# Reshaping a nanobody against a fungal Cx9C domain protein

Our starting design is a 120-residue nanobody: QVQLQESGGGLVQAGGSLRLSCAASGSSFSSNAMGWYRQAPGKQRELLASISSGGNTDYADSVKDRFTISRDNAKNTVYLQINSLKPEDTAVYYCNSLEMIGYGTMRSYWGQGTQVTVSS

Its target is the IMS import disulfide relay-system CHCH-CHCH-like Cx9C domain-containing protein of Filobasidium floriforme, or possibly one domain of it: MDIAYNLVASKCAQQMQAYQECVMKNQDGNWADICRDQSQAVTQCANETIPNLSSLKTTCQSQIETYTRCVDSASRTGLSDKEMEESCRDSMKDLWKCCEGVLGGVAGGSS

Computed backbone of the complex, before any changes:
Amino acid sequence: MDIAYNLVASKCAQQMQAYQECVMKNQDGNWADICRDQSQAVTQCANETIPNLSSLKTTCQSQIETYTRCVDSASRTGLSDKEMEESCRDSMKDLWKCCEGVLGGVAGGSS
Amino acid sequence: QVQLQESGGGLVQAGGSLRLSCAASGSSFSSNAMGWYRQAPGKQRELLASISSGGNTDYADSVKDRFTISRDNAKNTVYLQINSLKPEDTAVYYCNSLEMIGYGTMRSYWGQGTQVTVSS
Repeated sequence: MDIAYNLVASKCAQQMQAYQECVMKNQDGNWADICRDQSQAVTQCANETIPNLSSLKTTCQSQIETYTRCVDSASRTGLSDKEMEESCRDSMKDLWKCCEGVLGGVAGGSS
Repeated sequence: QVQLQESGGGLVQAGGSLRLSCAASGSSFSSNAMGWYRQAPGKQRELLASISSGGNTDYADSVKDRFTISRDNAKNTVYLQINSLKPEDTAVYYCNSLEMIGYGTMRSYWGQGTQVTVSS
């Protein structure tokens, strides 16, 4: 699920930031009402991204498994975040390339 | 789950400065928005500064020329530099973290606070 979260966070970054800022300013109030527009913008962006998630998992299962195995191995070995990024760079690039193919091809979608 | 611990408060003379720190443990720090609030006795909690997960900052008008928020994701720590302190800045200062749950729900976590006292 880290990959799905990272995809939504990347694609919906502006909507997420606007929502975070609104809630920060309104924590003592009824932020669910006050920040409704910002919350709906995040939800709508995420829903547009999430319909591709099952296709991503099915099509890119091999790349997901390879990357996950690399990250798990790096974590057990105690690598820093930077060392992990370097040692898993090739598997991460392969996964990203597969994800671009899935996302670029959905619903007559353009890149 | 996010646990927050503030430090760096204390007694300071008017015109002085303090640097507050908030160490986070638990869930991913870099994905959360962070904020600093204060609450004086008998008053409502007041947002002073926030920093988004992407690093964008925002400040209350009352402090924007005197306070600076920053984050160090490698240390899971957020800072508040508070300058030109006035007796009116006396309060308990709280660190806050916002975690997004389910792409439309926020969960808010609070530290226990650190006391800042400004004497004239």

Every structure and outcome here is computed rather than measured. Numbering runs sequentially along each chain, without an antibody scheme.

The nanobody sits mainly against target helices. Its A33, L98 and M106 gather around target Q20, while its Y37, L47, S50 and L98 surround target M24. Binder Y37, N96 and S108 hydrogen-bond to Q27 in a target loop. In CDR3, binder Y103 rests against target Y5, V8 and A46.

## S31G

Q: Should S31G be considered a gain-of-binding mutant?

A: No, predicted binding is about the same. In CDR1, S31 only grazes target Y5 and Q20. Glycine gives up the side chain and makes a backbone hydrogen bond to Y5, with no evident net benefit. The starting design remains the running best.

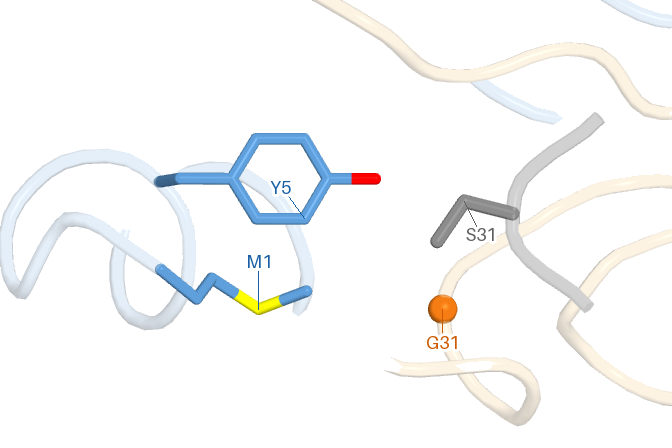
S31G is shown near target M1 and Y5, with the old side chain gray, the new one orange and target residues blue. Dashes in these pictures mark polar contacts in a single prediction; the discussion ignores those that don't recur across predictions.

## D58Q+G104R+T105S

Q: Is complex formation favoured or disfavoured by D58Q+G104R+T105S?

A: Neither, in the prediction. Binder position 58, in CDR2, trades a faint contact with target K25 for packing and a hydrogen bond with target E21. In CDR3, R104 keeps the backbone hydrogen bond to target Y19 but loses the one to S39, and position 105 still only brushes Y19. Gain and loss may cancel, and we keep none of these changes.

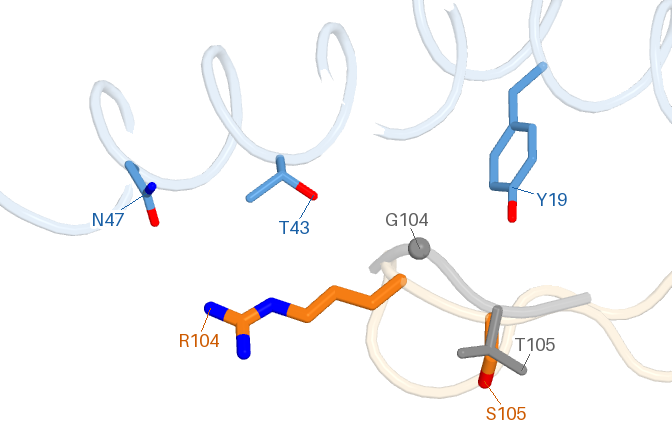
G104R and T105S appear with target Y19, T43 and N47, the old binder overlaid on the new pose.

## S53I+L98Y+Y103V

Q: What does S53I+L98Y+Y103V do to affinity?

A: It sharply lowers predicted affinity, and the mutant cannot be placed reliably on the target. Beforehand, S53 in CDR2 lightly touches target Q20, and L98 in CDR3 nestles against target Q20, V23 and M24. Binder Y103 covers target Y5, V8 and A46, its backbone bonding to T43. Tyrosine may crowd position 98, and valine may be too short at 103, but we cannot apportion blame. The starting design stays.

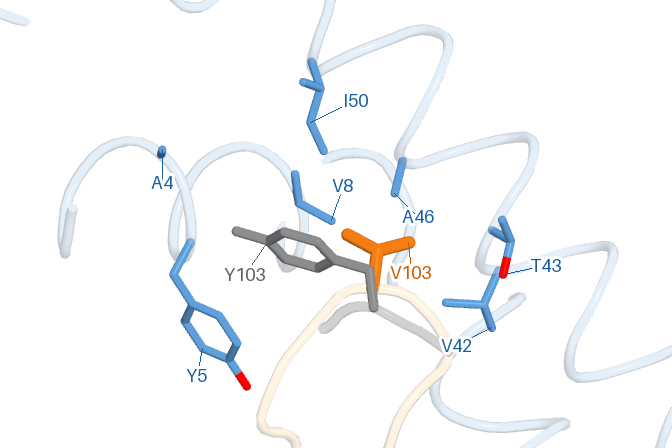
Y103V is laid onto the earlier pose, among target residues including Y5, V8, T43 and A46.

## M106I

Q: Does M106I count as a gain of binding?

A: No, the computed effect is neutral. Isoleucine covers target Y19, Q20 and V23 as methionine does, suggesting that this CDR3 site accepts either hydrophobic shape. Binder M100 picks up target Q20, while binder N56 loses its packing against Q17 and binder G104 its backbone bond to S39. We keep methionine.

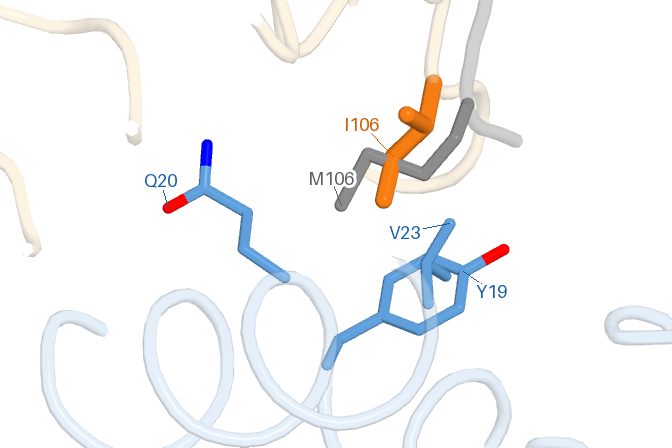
M106I is shown beside target Y19, Q20 and V23.

## N96I

Q: Does N96I favour or disfavour the complex?

A: The complex is predicted to be favoured. At the base of CDR3, N96 hydrogen-bonds to target Q27, whereas isoleucine packs against both M24 and Q27. In the binder framework, W110 gains a hydrogen bond to Q27 as Y37 loses one. A nonpolar side chain plausibly suits the neighbouring target methionine, while the glutamine still finds polar partners. This mutant becomes the running best.

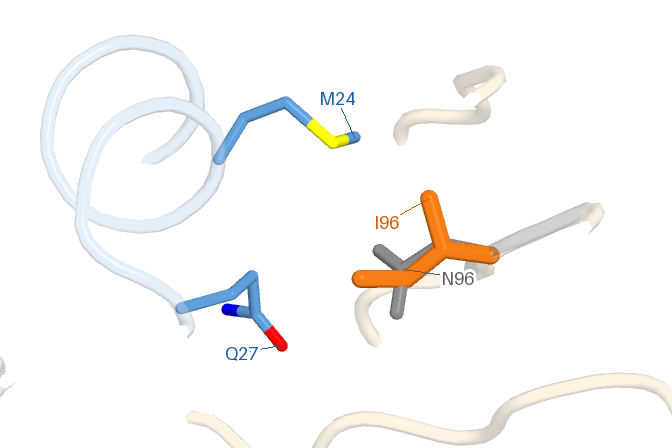
N96I appears with target M24 and Q27, the old binder overlaid on the new pose.

## F29A+S30K+A33P

Q: How does affinity respond to F29A+S30K+A33P?

A: Predicted affinity holds steady. CDR1 positions 29 and 30 make no lasting target contact before or after, and proline at 33 lies against target Q20 as alanine does. With the contacts essentially unchanged, the running best stands.

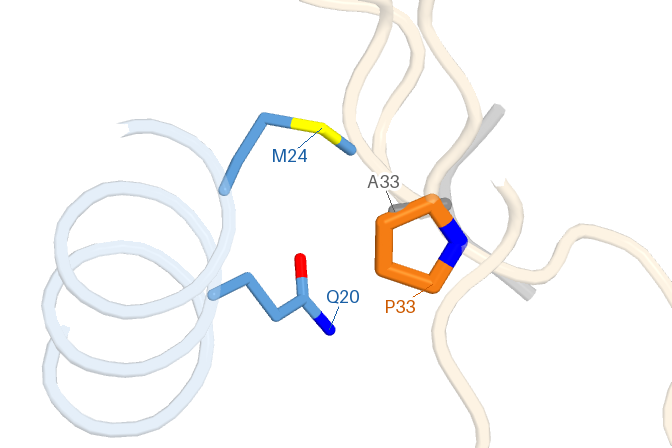
A33P is shown with target Q20 and M24.

## I96H

Q: Should we expect I96H to gain binding?

A: No, it is predicted to lose binding heavily. I96 lies against target M24 and Q27, but the histidine mutant has no trustworthy bound arrangement to inspect. Since both asparagine and isoleucine fit here, the bulkier, rigid ring may be the difficulty, more than polarity alone. We keep I96.

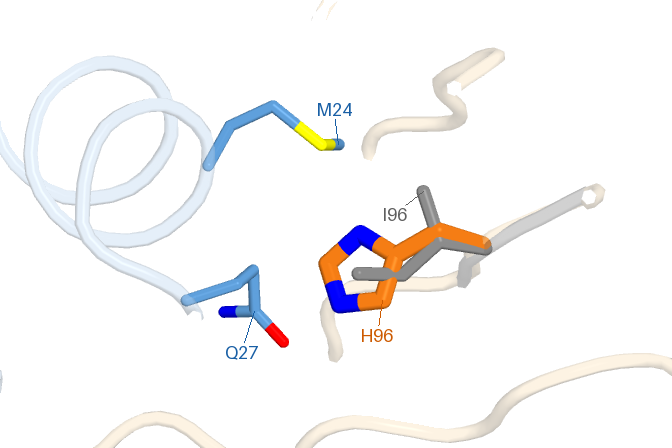
I96H is laid onto the earlier pose beside target M24 and Q27.

## M106I on the N96I background

Q: With I96 in place, is complex formation favoured or disfavoured by M106I?

A: Neither; modelled formation is again unaffected. Isoleucine preserves the packing against target Y19, Q20 and V23. Binder Y103 and G104 lose their backbone hydrogen bonds to target T43 and S39, respectively, at no clear cost. M106 stays.

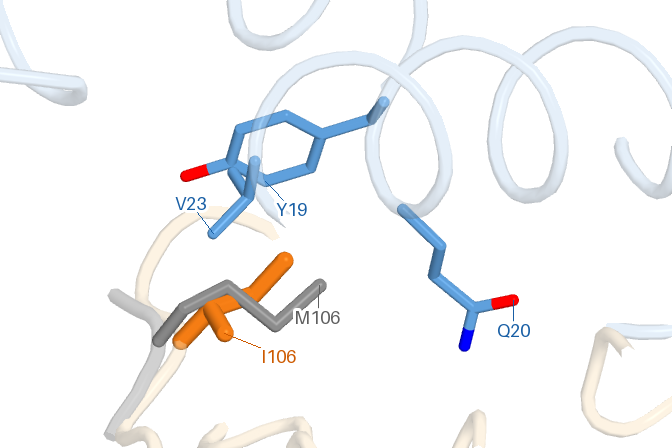
M106I appears with target Y19, Q20 and V23, the old binder overlaid on the new pose.

## G102N+R107Y

Q: What does G102N+R107Y do to affinity?

A: It raises predicted affinity. Neither CDR3 position has a steady target contact beforehand. Afterwards, N102 just reaches target K57, Y107 still has no steady partner, and binder M100 recovers the packing against target V42 seen at the start. These contacts explain little. An effect on loop shape is possible, but neither change can be credited alone. Both enter the running best.

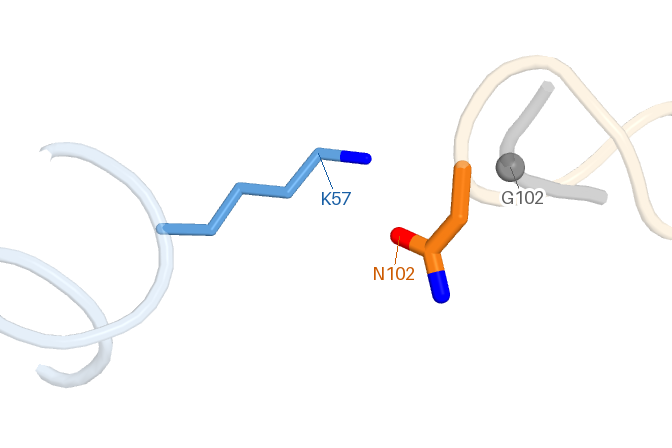
G102N is shown near target K57.

## G26A

Q: Is G26A a gain-of-binding mutant?

A: No, it is neutral for predicted binding. This CDR1 position has no persistent contact with the target as glycine or alanine, so the added methyl group seems to have nothing to engage. We leave it out.

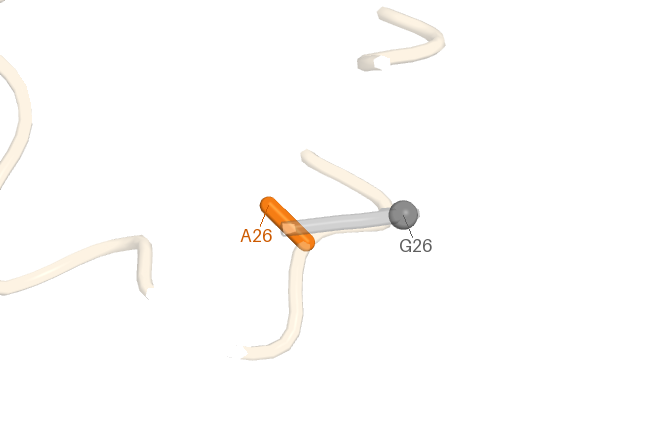
G26A is shown with the old binder overlaid on the new pose and no target residue close enough to draw.

## G104D

Q: Is the complex favoured or disfavoured by G104D?

A: Neither, by computation. The backbone of G104 hydrogen-bonds to target Y19 and S39, whereas aspartate merely skims those residues and T43. Binder M100 also loses its packing against target V42. The contacts do not explain why these losses cost so little. The running best is unchanged.

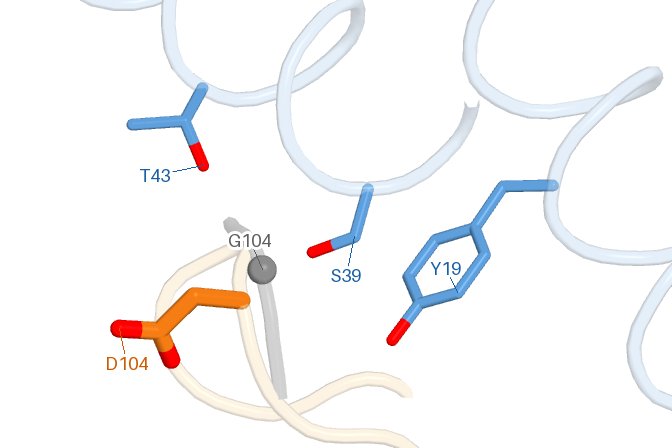
G104D is shown with target Y19, S39 and T43.

## N56A

Q: What happens to affinity with N56A?

A: Nothing meaningful, in the prediction. In the running best, N56 of CDR2 leans on target Q17 without its initial hydrogen bond, and alanine keeps that contact. The amide appears dispensable, but removing it brings no advantage, so we do not adopt the change.

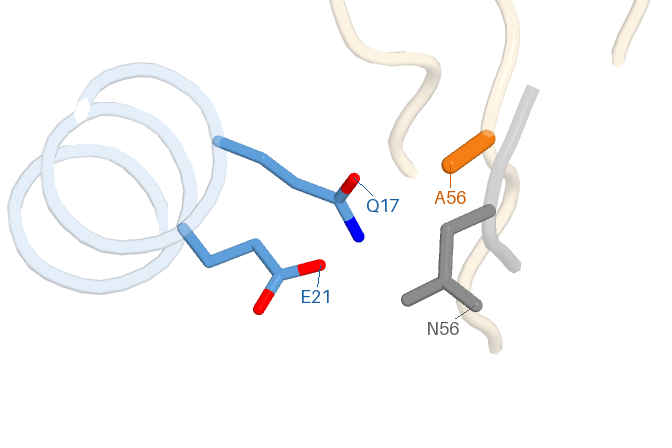
N56A is shown beside target Q17 and E21.

## G104S

Q: Should G104S be considered a gain of binding?

A: Yes, it is predicted to gain binding. Serine makes the same backbone hydrogen bonds to target Y19 and S39 as glycine, so no new contact accounts for the result. Perhaps a small side chain steadies the loop while preserving both bonds, which neither the arginine nor the aspartate mutant manages. S104 joins the running best.

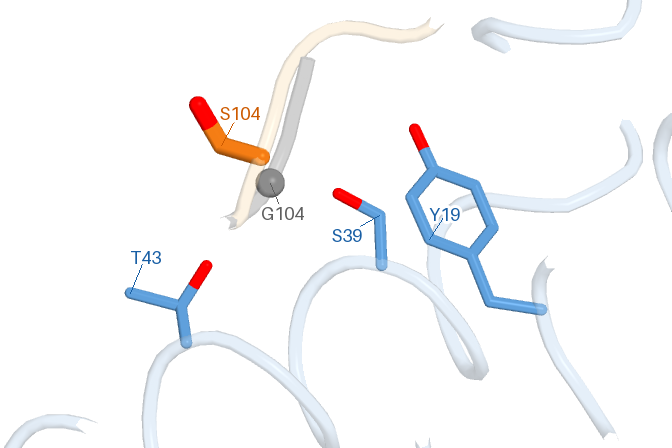
G104S is shown with target Y19, S39 and T43.

## S31R+N56K+E99R

Q: Does S31R+N56K+E99R favour or disfavour complex formation?

A: Formation is predicted to be favoured. Binder K56 keeps the contact with target Q17 and adds a salt bridge to target E21. Binder S31 by now both packs against and hydrogen-bonds to target Y5, and arginine retains only the packing. CDR3 position 99 has no steady contact either way.

The salt bridge is a tempting explanation, and added positive charge may suit the target's acidic residues, but no mutant separates these changes. We carry all three forward.

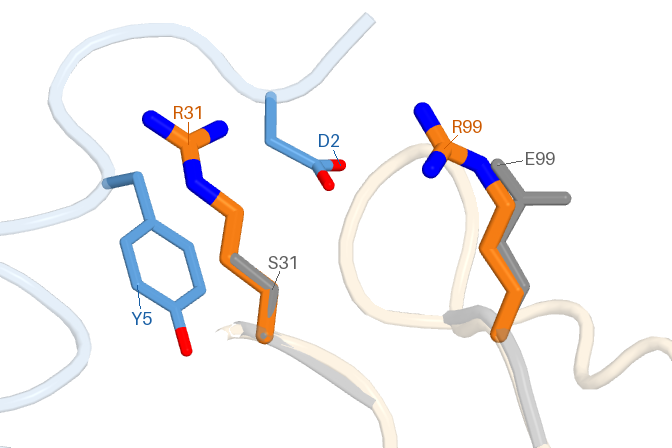
S31R and E99R appear with target D2 and Y5, the old binder overlaid on the new pose.

## S27K+L98M

Q: What does S27K+L98M do to affinity?

A: It greatly lowers predicted affinity. In CDR1, S27 rests against target M84, while lysine only grazes target S75. Binder M98 still meets target Q20, V23 and M24, as leucine does.

Elsewhere, binder I96 gains packing with target Q27, and binder M106 trades a backbone bond to target W31 for packing against it. Binder M100 and S108 lose their packing with target V42 and W31, respectively. The fit seems to shift across CDR3, and either change could be responsible. We keep neither.

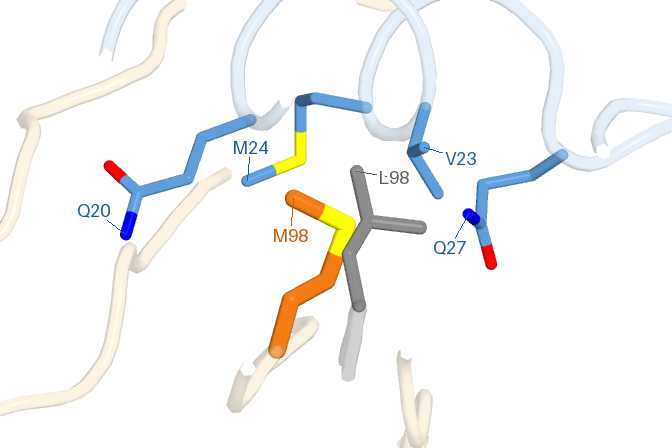
L98M is shown among target Q20, V23, M24 and Q27.

## L98F

Q: Does L98F qualify as a gain-of-binding mutant?

A: No, predicted binding falls steeply, and no dependable pose emerges. Leucine fits against target Q20, V23 and M24 on one helix face. Phenylalanine is also hydrophobic, so its larger, flat ring is the likely problem. That agrees with the mutant containing L98Y, and here the change is isolated. L98 stays.

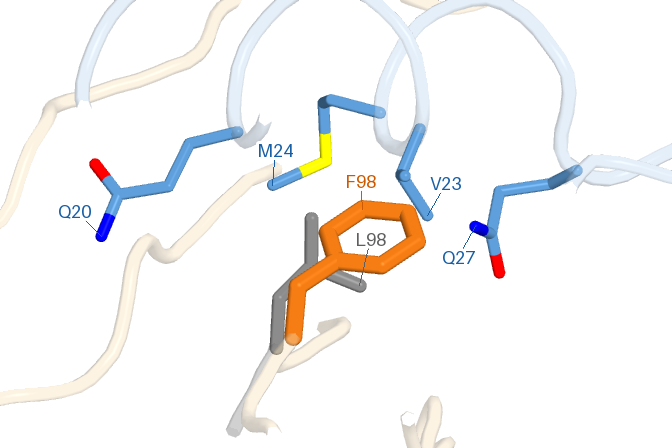
L98F is laid onto the earlier pose beside target Q20, V23, M24 and Q27.

## The resulting design and what the target wants

The overall best carries S31R+N56K+N96I+E99R+G102N+G104S+R107Y: QVQLQESGGGLVQAGGSLRLSCAASGSSFSRNAMGWYRQAPGKQRELLASISSGGKTDYADSVKDRFTISRDNAKNTVYLQINSLKPEDTAVYYCISLRMINYSTMYSYWGQGTQVTVSS

Its predicted binding is far better than that of the starting design, with moderate confidence in the modelled interface.

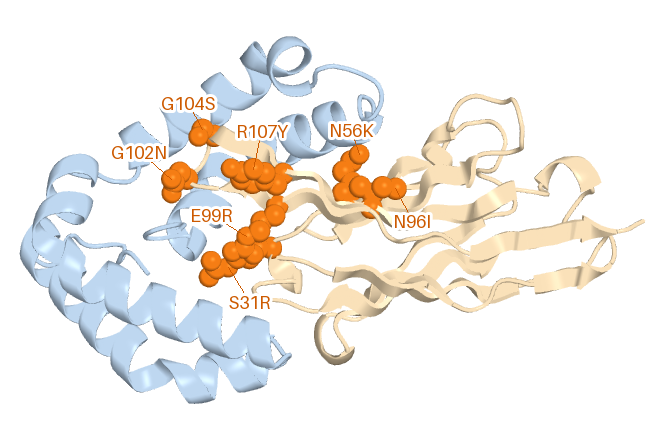
The whole final complex is shown with the target pale blue, the binder pale orange and side chains that differ from the start as orange spheres.

The predictions favour a closely fitted hydrophobic centre against target Y19, Q20, V23 and M24. On the binder, that means isoleucine at 96, leucine at 98, and methionine or isoleucine at 106. Binder Y37 and L47 flank target M24, while binder S108 and W110 supply hydrogen bonds to target Q27.

Along CDR3, they favour a small serine at 104, its backbone bonded to target Y19 and S39. The best design also retains M100 against target M16, Y19 and V42, and aromatic Y103 against target Y5, V8, A46 and I50, though neither is tested alone. Around this centre, charges pair up: binder K56, D58 and R45 meet target E21, K25 and D28, respectively. Binder N102 and Y107 are supported only as a pair, and R31, K56 and R99 only as a trio.

The predictions argue against rings at binder positions 96 and 98, and against S27K+L98M. The changes tried at binder positions 26, 29, 30 and 33 bring little. Above all, they favour branched aliphatic side chains of the fitting size beside target M24.